A tryptophan on a strand of bacterial riboflavin kinase lay at the heart of this binding site, with a second tryptophan nearby and lysines and an arginine around them. The binder was an antibody Fv.

The target sequence: MYQFWGKVRKSNQRGKKLGFPTANISLYRDIPEGIYISKTKIAERIYKSLTFIGIAKTFNEKKIQSETNILDFNANIYGKWISVELLKKIRNNQKFASSDELIAQMKKDAQAAREYFSNFPLSDDNRNVTPF

The starting binder: VH: EVQLQESGPSLVKPSQTLSLTCSVTGDSITSGLYSWIRKFPGNKLEYMGYIFFEGFTGYHPSLKSRISITRDTSKNQHYLQLSSVTTEDTATYYCANGDADYWGEGTLVTVSA VL: DIVLTQSPATLSVTPGDSVSLSCRASQSVDDELHWYQQKSHESPRLLIKYASERASGIPSRFSGSGSGTDFTLSINSVETEDFGMYFCQQADIQIRTFGGGTKLEIK

Predicted structure:
Amino acid sequence: MYQFWGKVRKSNQRGKKLGFPTANISLYRDIPEGIYISKTKIAERIYKSLTFIGIAKTFNEKKIQSETNILDFNANIYGKWISVELLKKIRNNQKFASSDELIAQMKKDAQAAREYFSNFPLSDDNRNVTPF
Amino acid sequence: EVQLQESGPSLVKPSQTLSLTCSVTGDSITSGLYSWIRKFPGNKLEYMGYIFFEGFTGYHPSLKSRISITRDTSKNQHYLQLSSVTTEDTATYYCANGDADYWGEGTLVTVSA
Amino acid sequence: DIVLTQSPATLSVTPGDSVSLSCRASQSVDDELHWYQQKSHESPRLLIKYASERASGIPSRFSGSGSGTDFTLSINSVETEDFGMYFCQQADIQIRTFGGGTKLEIK
């Protein structure tokens, strides 16, 4: 499966306002678009996460990028260096008619991720590391 | 405050391997990205490559067959190796952190027979 | 590779003048464009990050602008300590590249 790393740029404020803040990293390699269960490493800690892979439209350019929502996570990591490992694609990208539909789908995605990690736990080292 | 310092030989013979050390104080190399950059005679800068806190590396395509960046986290150091050097590799070599707001002082390496 | 073309190659000015240095990218780098100063016998010093954000400790006479492919570093009222080399650098792709530099020298 794919793994990538970079410096966290400004998070998507819409996602934060909807309860799903994201850590955004620009990509320079082709990764199939979709929503993935992922793990995210920051310094020496590993977190459960969901990652959106899609085309960002800026000005006159289309650029593939990642947006990662780290589960059960509230710290500001803008400007931090992270790595993301994609573990399982759970669906294709989807357009939503309303914020309520997006929120409902994001909750389903988070539940799928938690179920996945109940069967494939992260290492014990992560559970004992002091959060930022 | 983060400080970086390069060390290694100032003279290397053609066909040999150039080896440099970057010592980092005031920050841990287990939490960021660190880079090697060189300045040629004539004031041209070249970004050589980086090492990420997990040990992943990225290299300039023109150097990919000859460059290796490694680390020792217990010493908080990272290392540049450039094999099969020629006189075209004569340059001042710098290490820098990922944000490039901290640079080492640079070390001049001359490749000469 | 993304090529960064800096102009002019040399800019001769008198202290107190205001100047603009240009950096043009061969393809869009969004706002991932940084500016460095390098004086004789010194390491490069970060001036501007992300096209327009001054780095810590950089005097307000330095400012940056632009996005995409066309970027400018402006120095309002050049001081004697400002003479030296100025480089732009893109960080939009995984392997960063530098421009060829602009030498700012006393007239």

Every structure, and every gain, loss or tie, was estimated by computation rather than measured. Numbering runs sequentially along each chain; H: and L: mark the binder's heavy and light chains, and target residues have no prefix. Each variant was built on and compared with the best design so far, the template.

We begin with H:G32R and H:Y50F. The glycine grazed W81, while the tyrosine packed against W5 and hydrogen-bonded to it. Carrying both substitutions, the modelled complex appeared far less stable than the template. No reliable pose emerged, so either the lost hydroxyl or the bulky arginine could have been responsible.

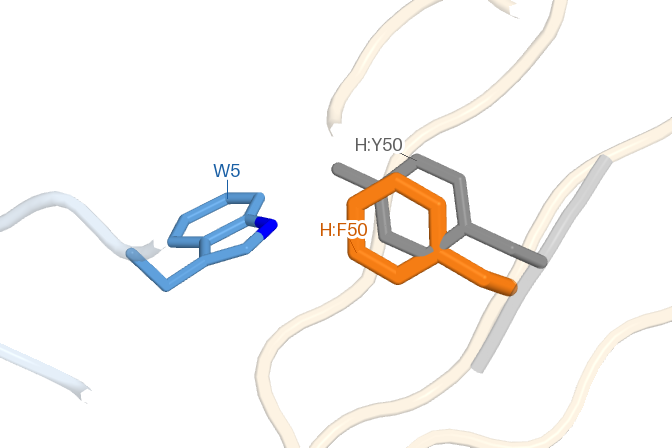
H:Y50F beside W5, with the old side chain gray, the new one orange and the target blue. In every panel, a dashed line is a polar contact in that particular model; a bond that most other predictions lack is treated as absent in the text.

Next came H:F52H and L:D30N. The phenylalanine rested on W5, W81 and I82; the aspartate brushed T58. Incorporating the pair was predicted to reduce affinity sharply. The binder could not be placed with confidence, perhaps because polar histidine suited that hydrophobic patch poorly.

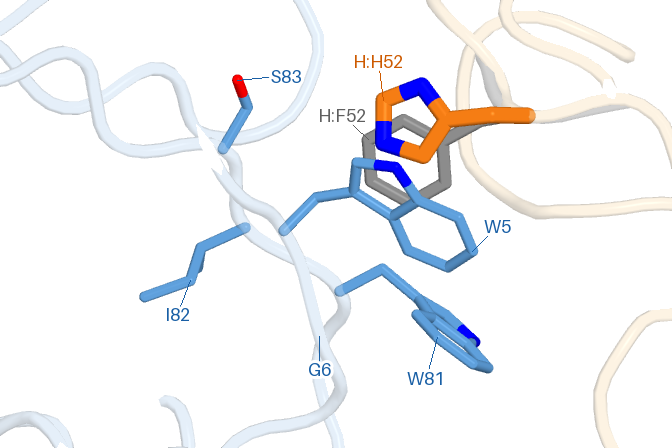
H:F52H with W5, W81 and I82.

L:Y50E and L:I93M replaced a tyrosine lying against R9 and an isoleucine against Y28. The binder bearing them outperformed the template in the predictions and took its place. The glutamate hydrogen-bonded to Y78, while the methionine found no lasting contact. L:D30 gained a salt bridge to K63, although L:D31 lost its bridge to R9 and H:Y50 its packing on W5. An extra acid plausibly suited this basic surface, but neither substitution was tested alone.

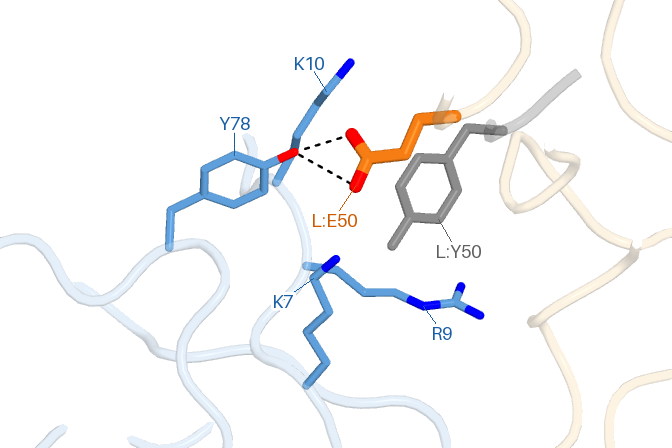
L:Y50E among K7, R9, K10 and Y78.

H:E54D shortened a glutamate that packed and formed a salt bridge with K41 and hydrogen-bonded to S83, while L:E50Y reverted the residue bonded to Y78. The combination was computed to be unfavorable for binding. Aspartate kept only the S83 bond, apparently too short for K41. The tyrosine returned to R9, and the two contacts lost in the previous variant reappeared, without making up the difference.

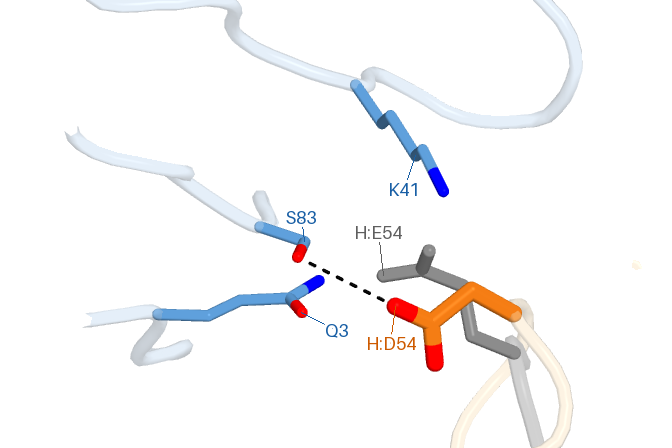
H:E54D near K41 and S83.

H:Y50L and H:D99W changed the residues that hydrogen-bonded to W5 and formed a salt bridge with K7. With these, predicted affinity fell steeply. There was no trustworthy pose to inspect, but leucine cannot make that hydrogen bond, nor tryptophan that bridge.

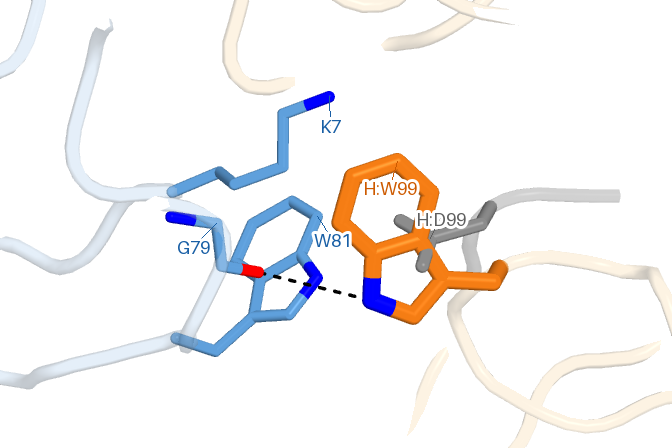
H:D99W with K7, G79 and W81.

H:F53P replaced a ring packed against K41, I42, W81 and I82, and L:E32K reversed a charge paired with R9. Evaluating this variant suggested much poorer binding. Its pose was unresolved; proline may have distorted the loop, and lysine may have repelled the arginine.

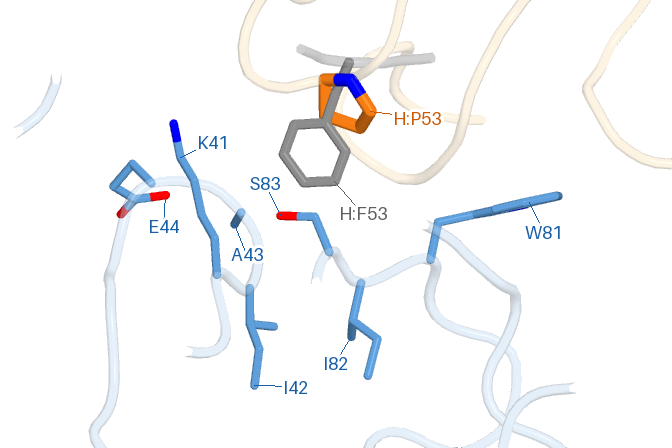
H:F53P amid K41, I42, W81 and I82.

L:E32K, at the R9 salt bridge, was then paired with H:F56Y, whose original ring lay on Q3 and W5. The modelled complex appeared far less stable than the template. The tyrosine stayed on W5 and hydrogen-bonded to Q3. The lysine bonded to S26 but sat close to R9, a likely source of repulsion, and heavy-chain contacts with W5, I42 and I82 were lost.

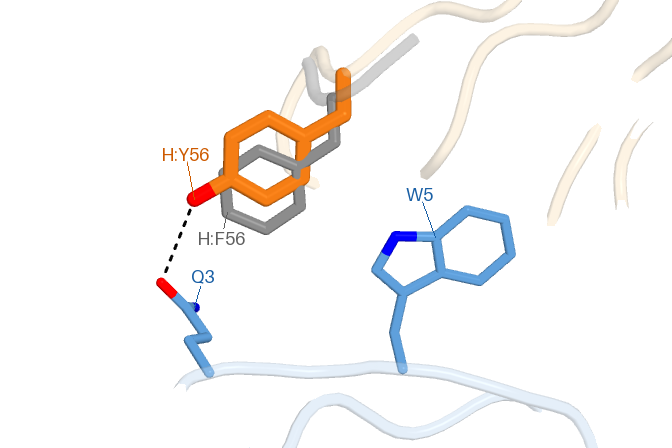
H:F56Y beside Q3 and W5.

H:F56Y, again replacing the ring on Q3 and W5, came next with H:G32N, at the glycine skimming W81. Incorporating them was expected to reduce affinity. The tyrosine kept both packing contacts and added the Q3 bond, and asparagine still only skimmed W81, so the contacts did not explain the decline. Its smaller size did hint that L:E32K had contributed to the previous loss.

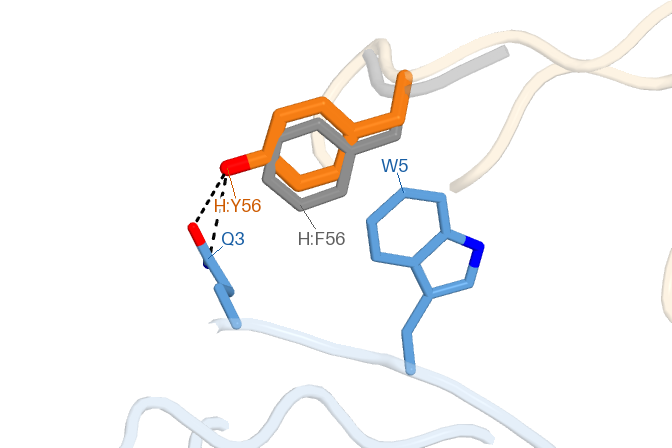
H:F56Y against Q3 and W5.

H:F53D and H:F56I removed two rings, one on K41, I42, W81 and I82, the other on Q3 and W5. This binder was predicted to perform about like the template, which was retained. Aspartate formed a salt bridge with K41, and isoleucine held on to W5. H:E54 lost its K41 packing and S83 bond, and K7 swapped H:D99 for L:E32. These new pairings, with H:S28 bonding to E44 and H:Y50 packing on W81, may have offset the losses.

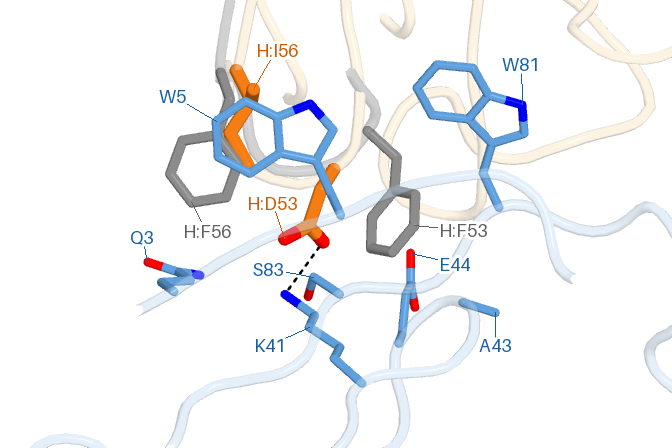
H:F53D and H:F56I with Q3, W5, K41 and W81.

H:G32H enlarged the glycine at the edge of W81, and H:E54Y replaced the acid engaging K41 and S83. Together they were computed to be strongly unfavorable for binding. No convincing pose was found; crowding and the missing negative charge were both possible causes.

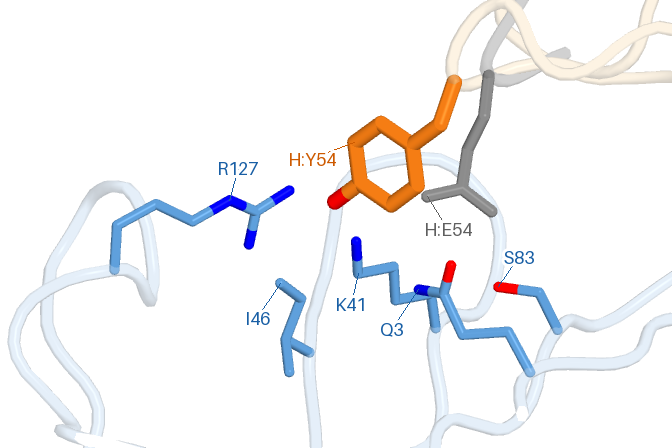
H:E54Y near Q3, K41 and S83.

H:G32V altered that same lightly touching glycine, and H:F53Y added a hydroxyl to the ring on K41, I42, W81 and I82. Predicted affinity fell. The binder shifted, with valine settling on A43 and W81 and tyrosine moving to E44. Contacts formed with K7 and W81, but L:D30 lost K63. The added bulk may have pushed the ring from its seat.

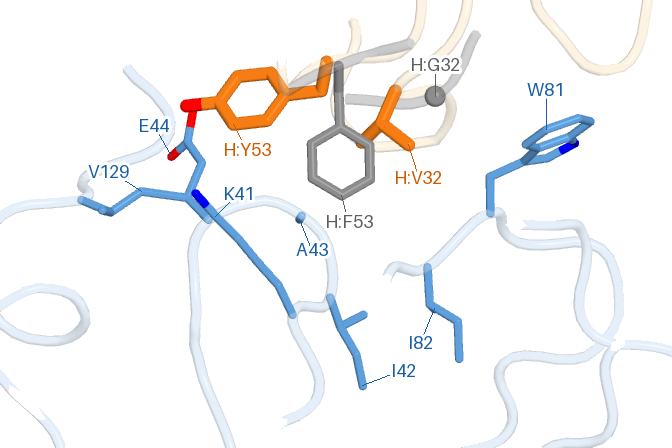
H:F53Y and H:G32V with K41, A43, E44 and W81.

H:L33A trimmed a leucine on W81, and H:F52M replaced the ring touching W5, W81, I82 and S83. The calculations suggested better binding, and this became the template. Alanine still touched W81, methionine contacted both tryptophans, and H:Y50 now packed on both too. L:Q27 gained a hydrogen bond to Y28 as L:Q94 lost its packing there. A smaller residue and a more flexible one perhaps let the tyrosine settle in, though their contributions could not be separated.

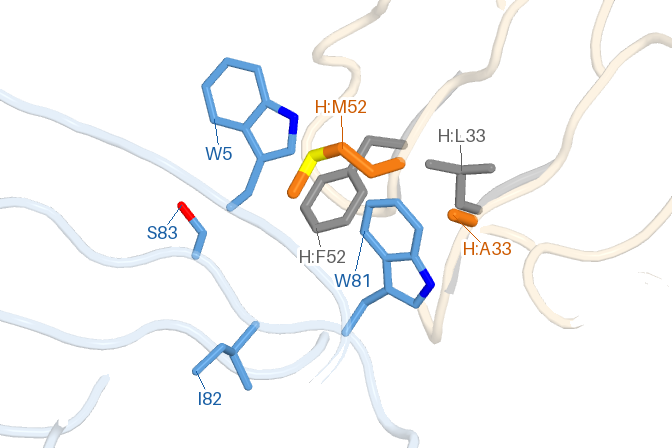
H:F52M and H:L33A around W5 and W81.

H:T57L changed a threonine in slight contact with W5, and H:D99P the aspartate paired with K7. The modelled complex appeared far less stable than the template. Its geometry was uncertain, but proline would forfeit the charge and constrain the loop.

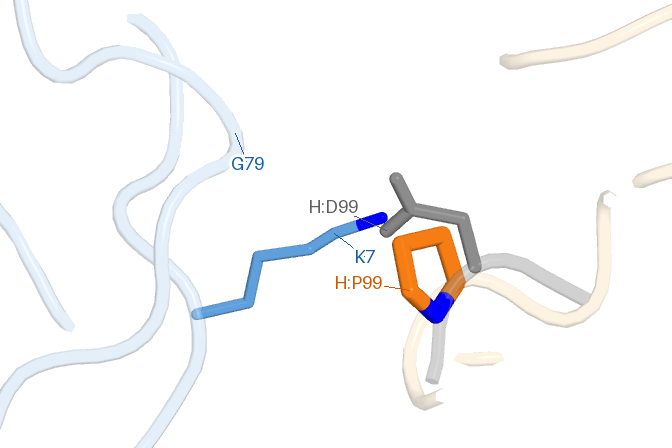
H:D99P, overlaid on the template's pose, near K7 and G79.

H:F56D replaced the ring on Q3 and W5, and L:Q94M a glutamine hydrogen-bonded to the W5 backbone. Incorporating both was predicted to reduce affinity greatly. No dependable pose resulted. Burying an acid against tryptophan could have been costly, as could losing the glutamine's amide.

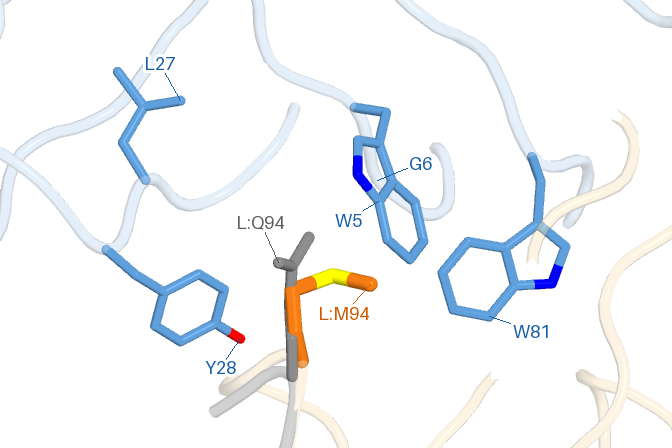
L:Q94M with W5, G6 and Y28.

H:E54G stripped away the side chain holding K41 and S83, while H:F56Y modified the ring on Q3 and W5. This binder badly underperformed the template in the predictions. It had no credible pose. Losing the glutamate was a plausible cause, although every variant with H:F56Y had also fared poorly.

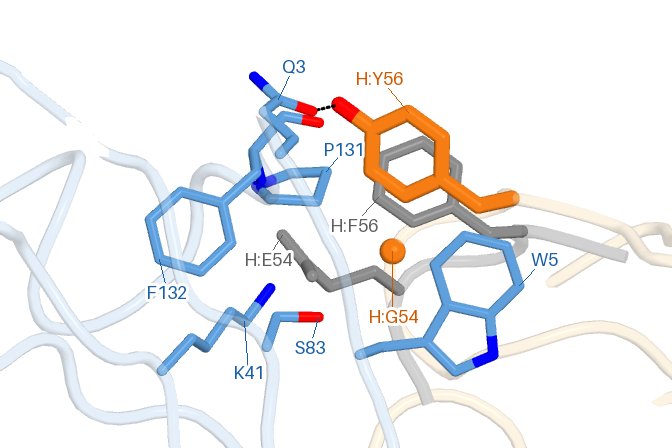
H:F56Y and H:E54G with Q3, W5, K41 and S83.

The best design overall therefore carried H:L33A, H:F52M, L:Y50E and L:I93M. It was predicted to bind far better than the start, with a confidently modelled interface.

Its sequence: VH: EVQLQESGPSLVKPSQTLSLTCSVTGDSITSGAYSWIRKFPGNKLEYMGYIMFEGFTGYHPSLKSRISITRDTSKNQHYLQLSSVTTEDTATYYCANGDADYWGEGTLVTVSA VL: DIVLTQSPATLSVTPGDSVSLSCRASQSVDDELHWYQQKSHESPRLLIKEASERASGIPSRFSGSGSGTDFTLSINSVETEDFGMYFCQQADMQIRTFGGGTKLEIK

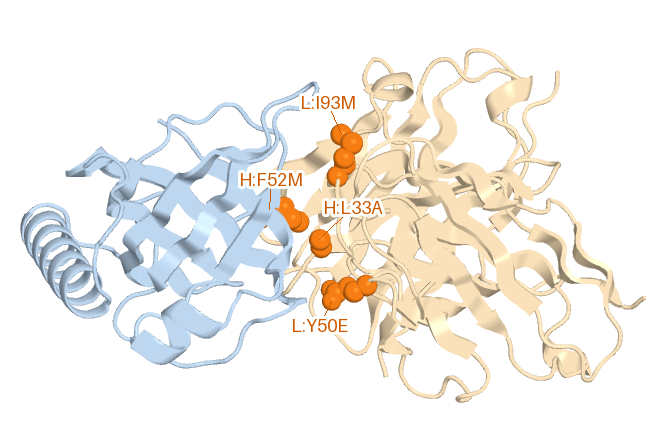
The final complex, with the target pale blue, the binder pale orange and the substituted side chains as orange spheres.

So what did this target want? Although substitutions always came in pairs, the predictions favored a hydrophobic core around W5 and W81: small H:A33, flexible H:M52, and H:Y50 with its hydrogen bond. H:F53 and H:F56 extended that packing, though aspartate and isoleucine there were tolerated together.

Around the core, they favored acids facing bases: H:E54 at K41, H:D99 at K7, L:E32 and L:D92 at R9, and L:D30 and L:D92 at K63. Hydrogen bonds from L:E50 to Y78 and L:Q94 to the W5 backbone added to the rim, and L:M93 rested on Y28 in the final model. They argued against a positive charge facing R9, shortening or removing the acids at H:54 and H:99, enlarging H:G32, and placing proline at H:53 or tyrosine at H:53 or H:56.